# Designing a minibinder for an Atopobium nuclease domain

The target is the Phage-Barnase-EndoU-ColicinE5/D-RelE like nuclease 3 domain-containing protein from Atopobium, possibly just one domain of it: MSYSIDASGYLDLSKCYKGLGCDLFLASSLSKEFYFSELQNLIAWDGTHIINLQYESTWWHLVSRHEMGREKMNPLTHLDLERVKRLPLLKQVLLGNVAADVYKQTNKKGKIDVVQLVIDPKNENYLVLLGLVGNEYIIRSAYPSDSNYVNKVKKRSVFTSKIRP

The starting binder is: NRIKRITKRLLKKATKLYVSGKMTASELVDYAYAVLKYYGIDYDEGLDLFFDVYNAVQSGKDDELDDD

Modelled complex:
Amino acid sequence: MSYSIDASGYLDLSKCYKGLGCDLFLASSLSKEFYFSELQNLIAWDGTHIINLQYESTWWHLVSRHEMGREKMNPLTHLDLERVKRLPLLKQVLLGNVAADVYKQTNKKGKIDVVQLVIDPKNENYLVLLGLVGNEYIIRSAYPSDSNYVNKVKKRSVFTSKIRP
Amino acid sequence: NRIKRITKRLLKKATKLYVSGKMTASELVDYAYAVLKYYGIDYDEGLDLFFDVYNAVQSGKDDELDDD
């Protein structure tokens, strides 16, 4: 079964819901097909290449929730459907097609750049976290968040630019 | 843990090759992913470890990594 995009711009998971809940195997498979078809070889909004998109472990990390410690033997129990359905949004954010504010977060040592992309389009607080290796990005995570956490991120970060699609 | 110590040493060597211009950023990340996969290191722990080593080498504090 191939993936499709719903009217809200999310990955359509409606066919995963038959009977007693969500078919996590099917949801996982649709997300994997979308990721490896659509989220490859991306050049970010600022012209920077994202160099870790090709790895299966990157896909899995982007669609799962880390609870504590090591990933369990049954990876499907860690699948996060809110992250899965937003993979099309993630693509649009990375490409600069969604209005967003960009912040830079520097660690205590002052030499490590963590590029944080905070998206707040009309109360949907969506965070995309990028790391900097040389002049290239690696994507670290992407998830919806609440306004309290977004405000904490803004307080610890320096605003650098605004994306206007 | 012995695996974590070996991983730090491998990532440190690769990051030094990157800093000296003998390796591209893409090659460094490819190597890091391969090392983390080979030793079965949890993804979150592995990326944190990679950036700890990367940042230590970039700041000239990589000697502190060997104390673990």

Every structure here is a computed model, and every binding outcome is a prediction from those models, not a measurement.

1. What is the verdict on Y33G with L47E? In the starting binder, our first baseline, Tyr33 lies against the target's Asn52 and Tyr55 and hydrogen-bonds to Asn52 and Thr58, while binder Leu47 grazes target Ile138 and Arg140. The prediction is unfavorable: much weaker binding, with no reliable placement on the target. Glycine removes a whole ring and tends to loosen a helix, a plausible cause, though the new charge at position 47 may contribute.

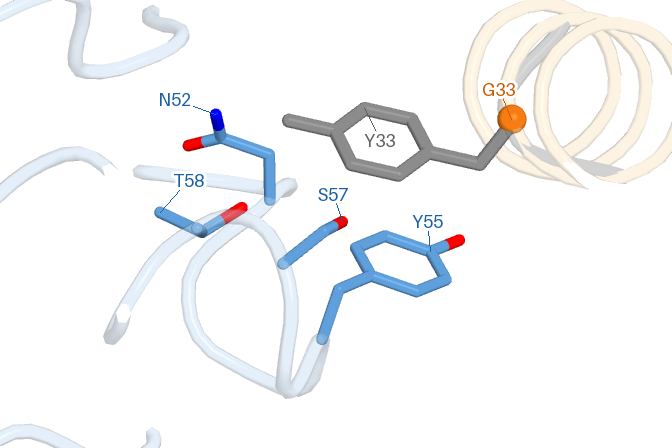
Y33G, overlaid on the earlier pose near target Asn52, Tyr55, Ser57 and Thr58, with the old side chain gray, the new residue orange and target residues blue. Throughout, dashed lines are the polar contacts of just the one model drawn; some don't hold up in repeat predictions, and the text doesn't count them.

2. What do A25G and D30E do to binding? The binder's Ala25 rests on target Val133, and its Asp30 hydrogen-bonds to target Gln54 and Tyr55. The pair is predicted to impair binding severely, and the model finds no convincing complex. Losing alanine's methyl may cost both nonpolar contact and helix stability, but the longer acid at position 30 could also be responsible.

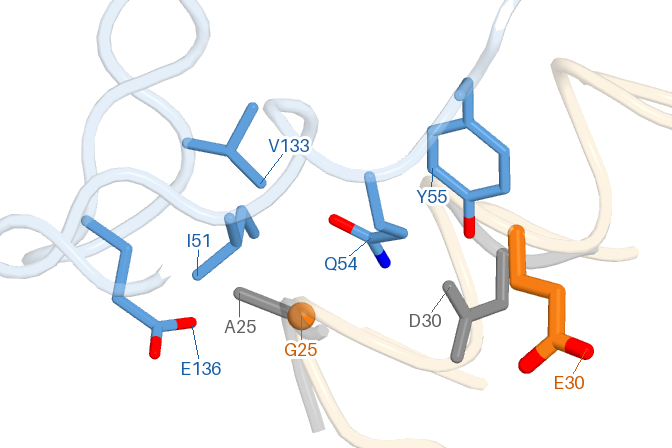
A25G and D30E beside target Ile51, Gln54, Tyr55, Val133 and Glu136.

3. Would ordering N55L give you a better binder? Asn55, in the binder's third helix, has no consistent contact with the target. No, the prediction is a far worse binder whose position is uncertain. The contacts do not explain this result.

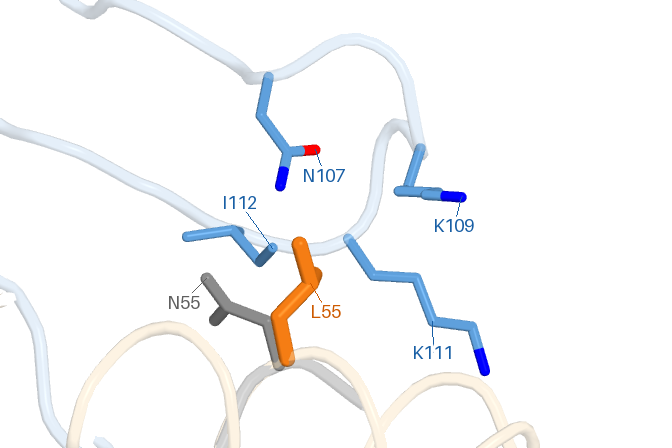
N55L, overlaid on the earlier pose near target Asn107, Lys109, Lys111 and Ile112.

4. Is it true that S26R strengthens binding? Ser26, in the binder's second helix, only brushes target Ile51. Yes, predicted binding improves. Arginine settles against Ile51, probably because the hydrocarbon stretch of its side chain covers a nonpolar surface that serine can hardly reach. S26R joins the baseline.

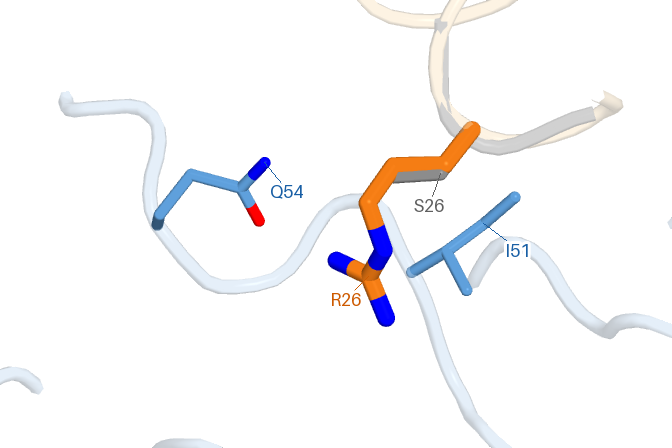
S26R beside target Ile51 and Gln54.

5. How should we judge Y18W with A25M? The binder's Tyr18 now skims target Val133 and Gly134, and its Ala25 sits against Val133. Unfavorably, as modeled binding is much weaker. Trp18 finds no lasting partner, and although Met25 still meets Val133, binder Val29 and Phe50 lose that contact, and Val29 also leaves target Ile138. Polar links gained elsewhere do not compensate. The added bulk may prop the binder away from this nonpolar patch.

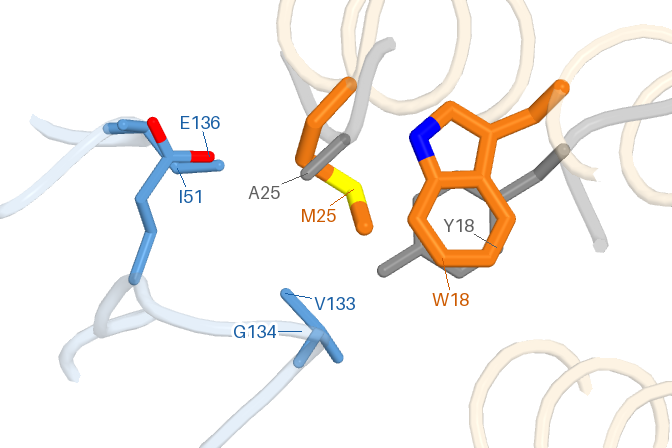
A25M and Y18W beside target Ile51, Val133, Gly134 and Glu136.

6. What effect do R26D and Y33F have? Binder Arg26 covers target Ile51, while binder Tyr33 leans on target Asn52 and Tyr55 and hydrogen-bonds to Asn52 and Thr58. They are expected to impair binding greatly, leaving no dependable pose. Phenylalanine keeps the ring, whereas aspartate reverses a charge and gives up arginine's reach. That makes R26D the likelier cause, though this design cannot separate them.

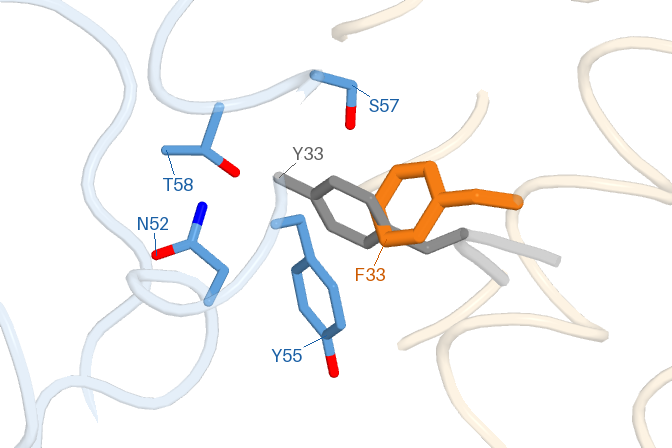
Y33F beside target Asn52, Tyr55, Ser57 and Thr58.

7. Would a design with R26Y, L28F and Y54L be a better one to order? Binder Arg26 contacts target Ile51, and binder Leu28 just reaches target Val133. The binder's Tyr54 lies on Val133 and hydrogen-bonds to the backbone of target Gly134. No, it is predicted to be worse. Tyr26 keeps Ile51 and Phe28 engages Val133, but Leu54 only grazes target Leu132. Binder Tyr18 picks up contacts like those Tyr54 loses, while binder Phe51 parts from target Lys111. Losing Tyr54 may be the cost, but neither other substitution is cleared.

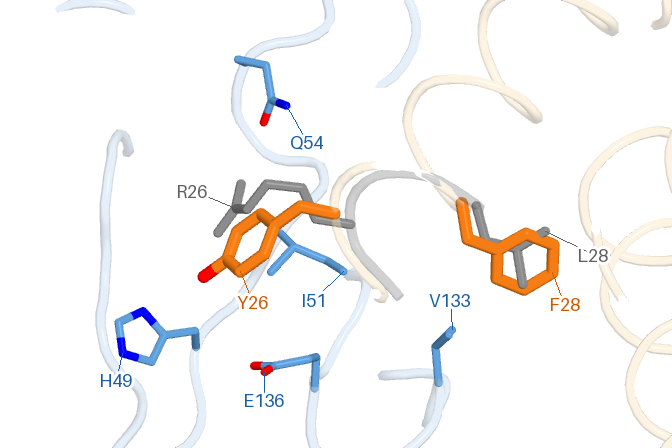
R26Y and L28F beside target His49, Ile51, Gln54, Val133 and Glu136.

8. True or false: do I41L and D52E strengthen binding? Ile41, in a binder loop, has no regular target partner, and binder Asp52 only fleetingly meets target Lys109. True, binding improves in the prediction. Neither new residue holds a target contact, so the interface offers no explanation. An effect on the binder's own fold is possible, since glutamate generally suits helices better than aspartate. Both substitutions enter the baseline.

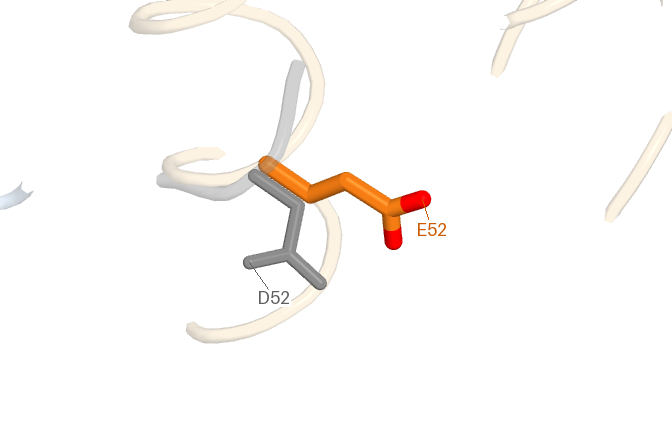
D52E, with no target residue near enough to be drawn.

9. What is the verdict on R26K, V29F and L47I? Binder Arg26 rests on target Ile51, binder Val29 nestles among target Ile51, Val133 and Ile138, and binder Leu47 lies against target Ile138 and Arg140. It is unfavorable, with far weaker predicted binding and no trustworthy docking. A phenyl ring may overfill the space that valine fits, although the two milder substitutions could matter too.

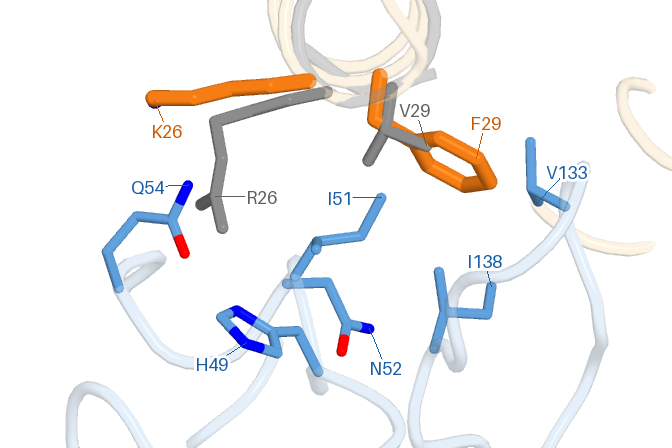
V29F and R26K, overlaid on the earlier pose near target His49, Ile51, Asn52, Gln54, Val133 and Ile138.

10. How do Y43S, D48Y and F51K affect binding? Binder Tyr43 lies along target Ser57, Thr58 and His61, hydrogen-bonding to Thr58. Binder Asp48 forms a salt bridge with target Arg140, and binder Phe51 contacts target Lys111, Gly131, Val133 and Ile138. Computed binding is badly impaired, and no clear pose emerges. Removing both rings and the acid probably strips the third helix of much of its grip, and lysine is a poor match for a largely nonpolar site.

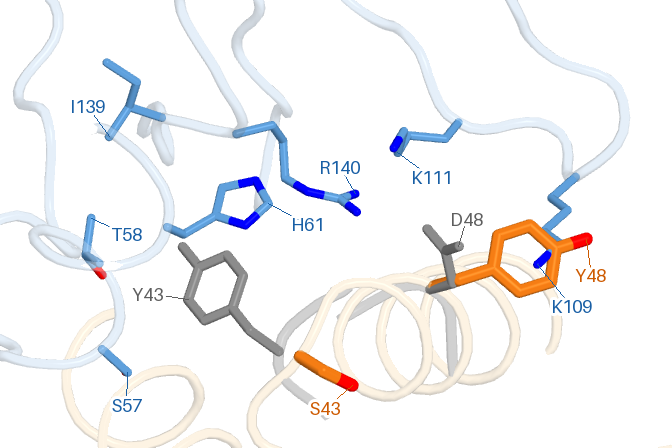
Y43S and D48Y, overlaid on the earlier pose near target Ser57, Thr58, His61, Lys109, Lys111, Ile139 and Arg140.

11. Would ordering A25I with L47E improve on the baseline? Binder Ala25 here lightly touches target Ile51, Val133 and Glu136, and binder Leu47 sits against target Ile138 and Arg140. No, the models give a worse binder. Ile25 meets Val133, Glu47 forms a salt bridge with Arg140, and binder Arg26 gains one with Glu136. However, position 47 loses Ile138, and the binder's Val29, Asp44 and Asp48 lose their links to Val133, His61 and Arg140, respectively. The new contacts seem to displace existing ones more than add to them.

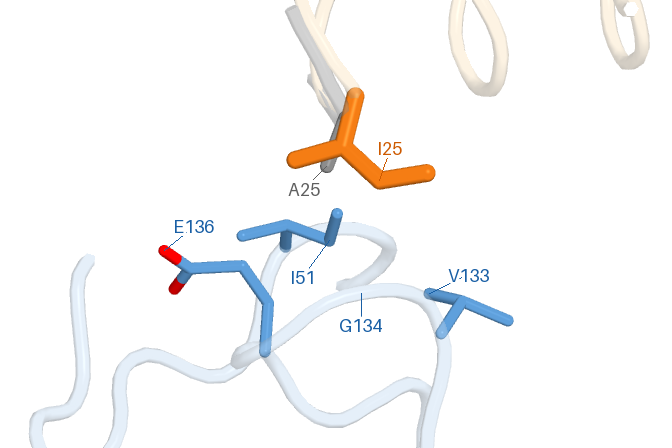
A25I beside target Ile51, Val133, Gly134 and Glu136.

12. Is it true that D30A, Y33F and N55D strengthen binding? Binder Asp30 hydrogen-bonds to target Tyr55. Binder Tyr33 rests on target Asn52 and Tyr55, with hydrogen bonds to Asn52 and Thr58, and binder Asn55 skims target Lys109, Gly110 and Lys111. Yes, predicted binding improves. Phe33 keeps the ring contacts, Ala30 brushes Tyr55, Asp55 grazes Lys111, and binder Tyr43 gains contact with target Arg140. The lost hydrogen bonds appear dispensable, which strengthens the suspicion of R26D in design 6. Alanine may steady its helix and aspartate may suit the nearby lysines, but the credit cannot be divided. All three are carried forward.

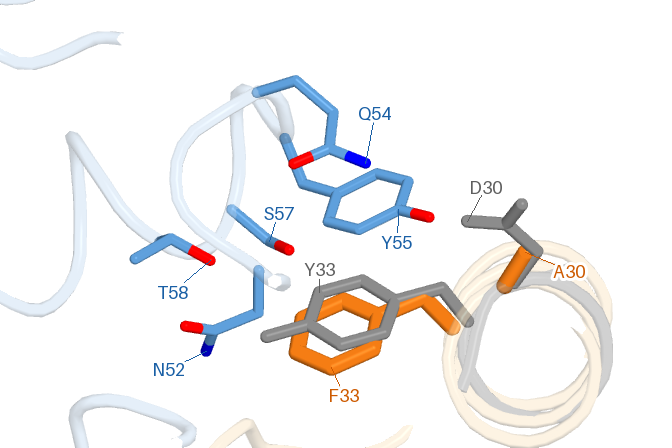
Y33F and D30A beside target Asn52, Gln54, Tyr55, Ser57 and Thr58.

13. How should we judge L28W, G40E and D42Q? Binder Leu28 is at the edge of target Val133. In the binder's loop, Gly40 makes a backbone hydrogen bond to target Arg70, and Asp42 lies against that arginine. Unfavorably, with much weaker binding expected. Glu40 holds no contact, and Gln42 only skims target His66, Gly69 and Arg70. Trp28 reaches Val133, but binder Ala25, Val29 and Tyr54 all lose it. Crowding at Val133 and a loosened loop are both plausible causes.

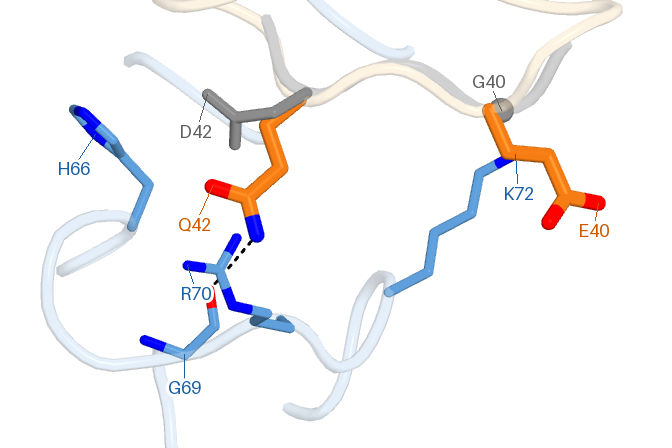
D42Q and G40E beside target His66, Gly69, Arg70 and Lys72.

14. What does F33E do to binding? The binder's Phe33 lies against target Asn52 and Tyr55. This substitution is predicted to impair it sharply. Glu33 still contacts Tyr55 and hydrogen-bonds to target Ser57, but loses Asn52. Binder Tyr43 also loses its hydrogen bonds to Asn52 and the target's Ile139 backbone, and binder Ala25 leaves Val133. This lone change suggests that the ring supports its neighbors in a way a flexible acid cannot.

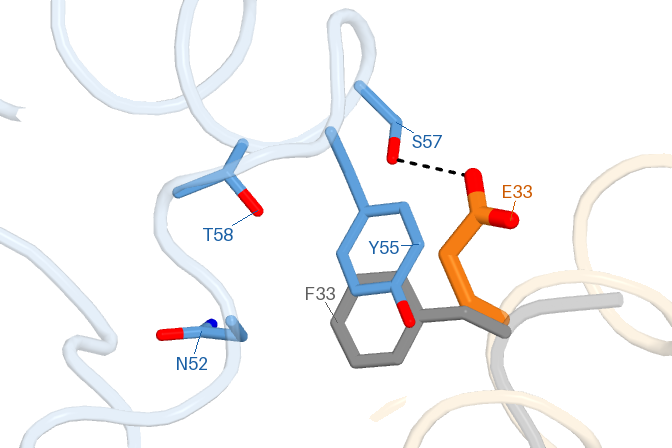
F33E beside target Asn52, Tyr55, Ser57 and Thr58.

15. Would ordering A30N, F51Y and E52Y give you a better binder? Binder Ala30 grazes target Tyr55, binder Phe51 contacts target Lys111, Gly131, Val133 and Ile138, and binder Glu52 has no steady partner. No, the prediction is a roughly equivalent binder, so the baseline stays. Asn30 hydrogen-bonds to Tyr55, and Tyr52 stays clear of the target. Tyr51 keeps Val133 and Ile138, trades its other contacts for target Leu132 and Arg140, and hydrogen-bonds to the Leu132 backbone. Binder Asp44 loses its salt bridge with Arg140, so gains and losses may cancel.

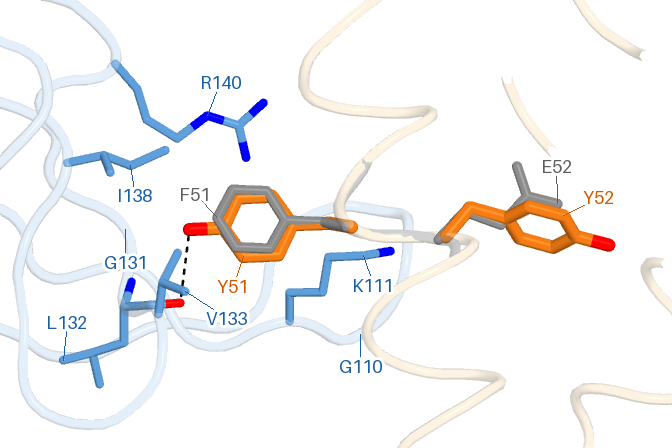
F51Y and E52Y beside target Gly110, Lys111, Gly131, Leu132, Val133, Ile138 and Arg140.

16. True or false: does Y43K strengthen binding? Binder Tyr43 fits against target Ser57, Thr58, His61 and Arg140, and hydrogen-bonds to target Asn52 and the Ile139 backbone. False, modeled binding gets far weaker. The binder shifts, Lys43 ends up against target Met73, and binder Asp44 and Leu47 both lose Arg140, despite new contacts elsewhere. Lysine probably cannot fill the ring's place, and its charge may be unwelcome beside Arg140.

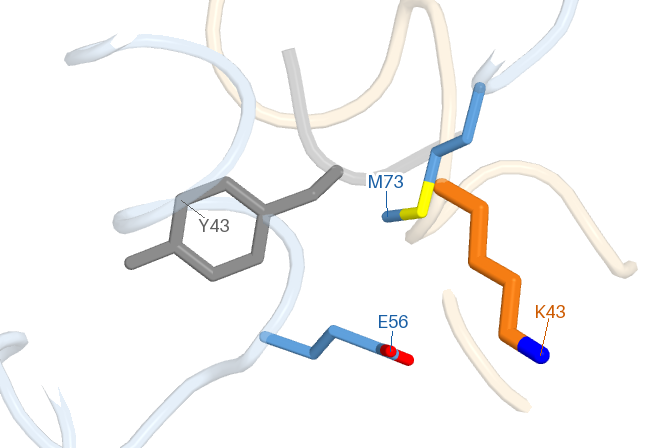
Y43K near target Glu56 and Met73, with the old binder overlaid on the new pose.

The best binder overall is design 12, carrying S26R, D30A, Y33F, I41L, D52E and N55D. It is predicted to bind far better than the starting binder, and its interface is modeled with confidence.

Its sequence is: NRIKRITKRLLKKATKLYVSGKMTARELVAYAFAVLKYYGLDYDEGLDLFFEVYDAVQSGKDDELDDD

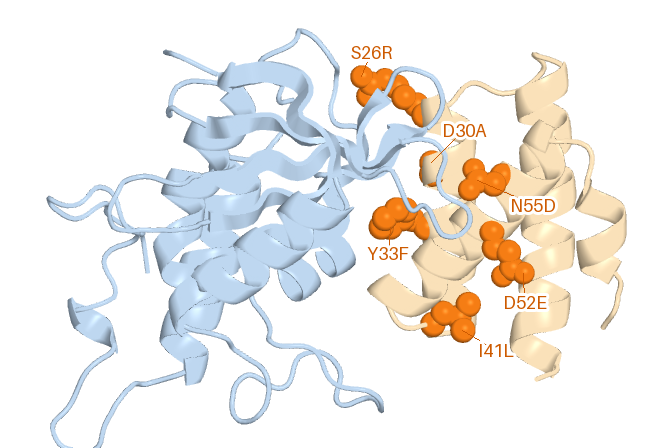
The whole final complex, with the target pale blue, the binder pale orange and side chains that differ from the start shown as orange spheres.

What does this target want? The predictions favor close nonpolar coverage of its Ile51, Val133 and Ile138. The binder supplies this with small Ala25 and Val29, nonpolar Leu47, and the rings of Phe50, Phe51 and Tyr54, the last also hydrogen-bonding to the target's Gly134 backbone. They favor the long Arg26, which covers Ile51 and, in the final model, hydrogen-bonds to target His49.

The clearest predicted needs are a ring at binder position 33, against target Asn52 and Tyr55, and tyrosine at position 43, against target Ser57, Thr58 and His61. The best model also keeps binder Asp44 and Asp48 paired with target Arg140, and binder Gly40 and Asp42 beside target Arg70.

The predictions disfavor charged replacements for the rings at binder positions 33 and 43, and leucine at 55. They also argue against extra bulk at 25, 28 and 29 and glycine at 25 or 33, though these appear only in combinations. In these models, a new hydrogen bond or salt bridge is no assurance of a gain when established contacts are lost to make it.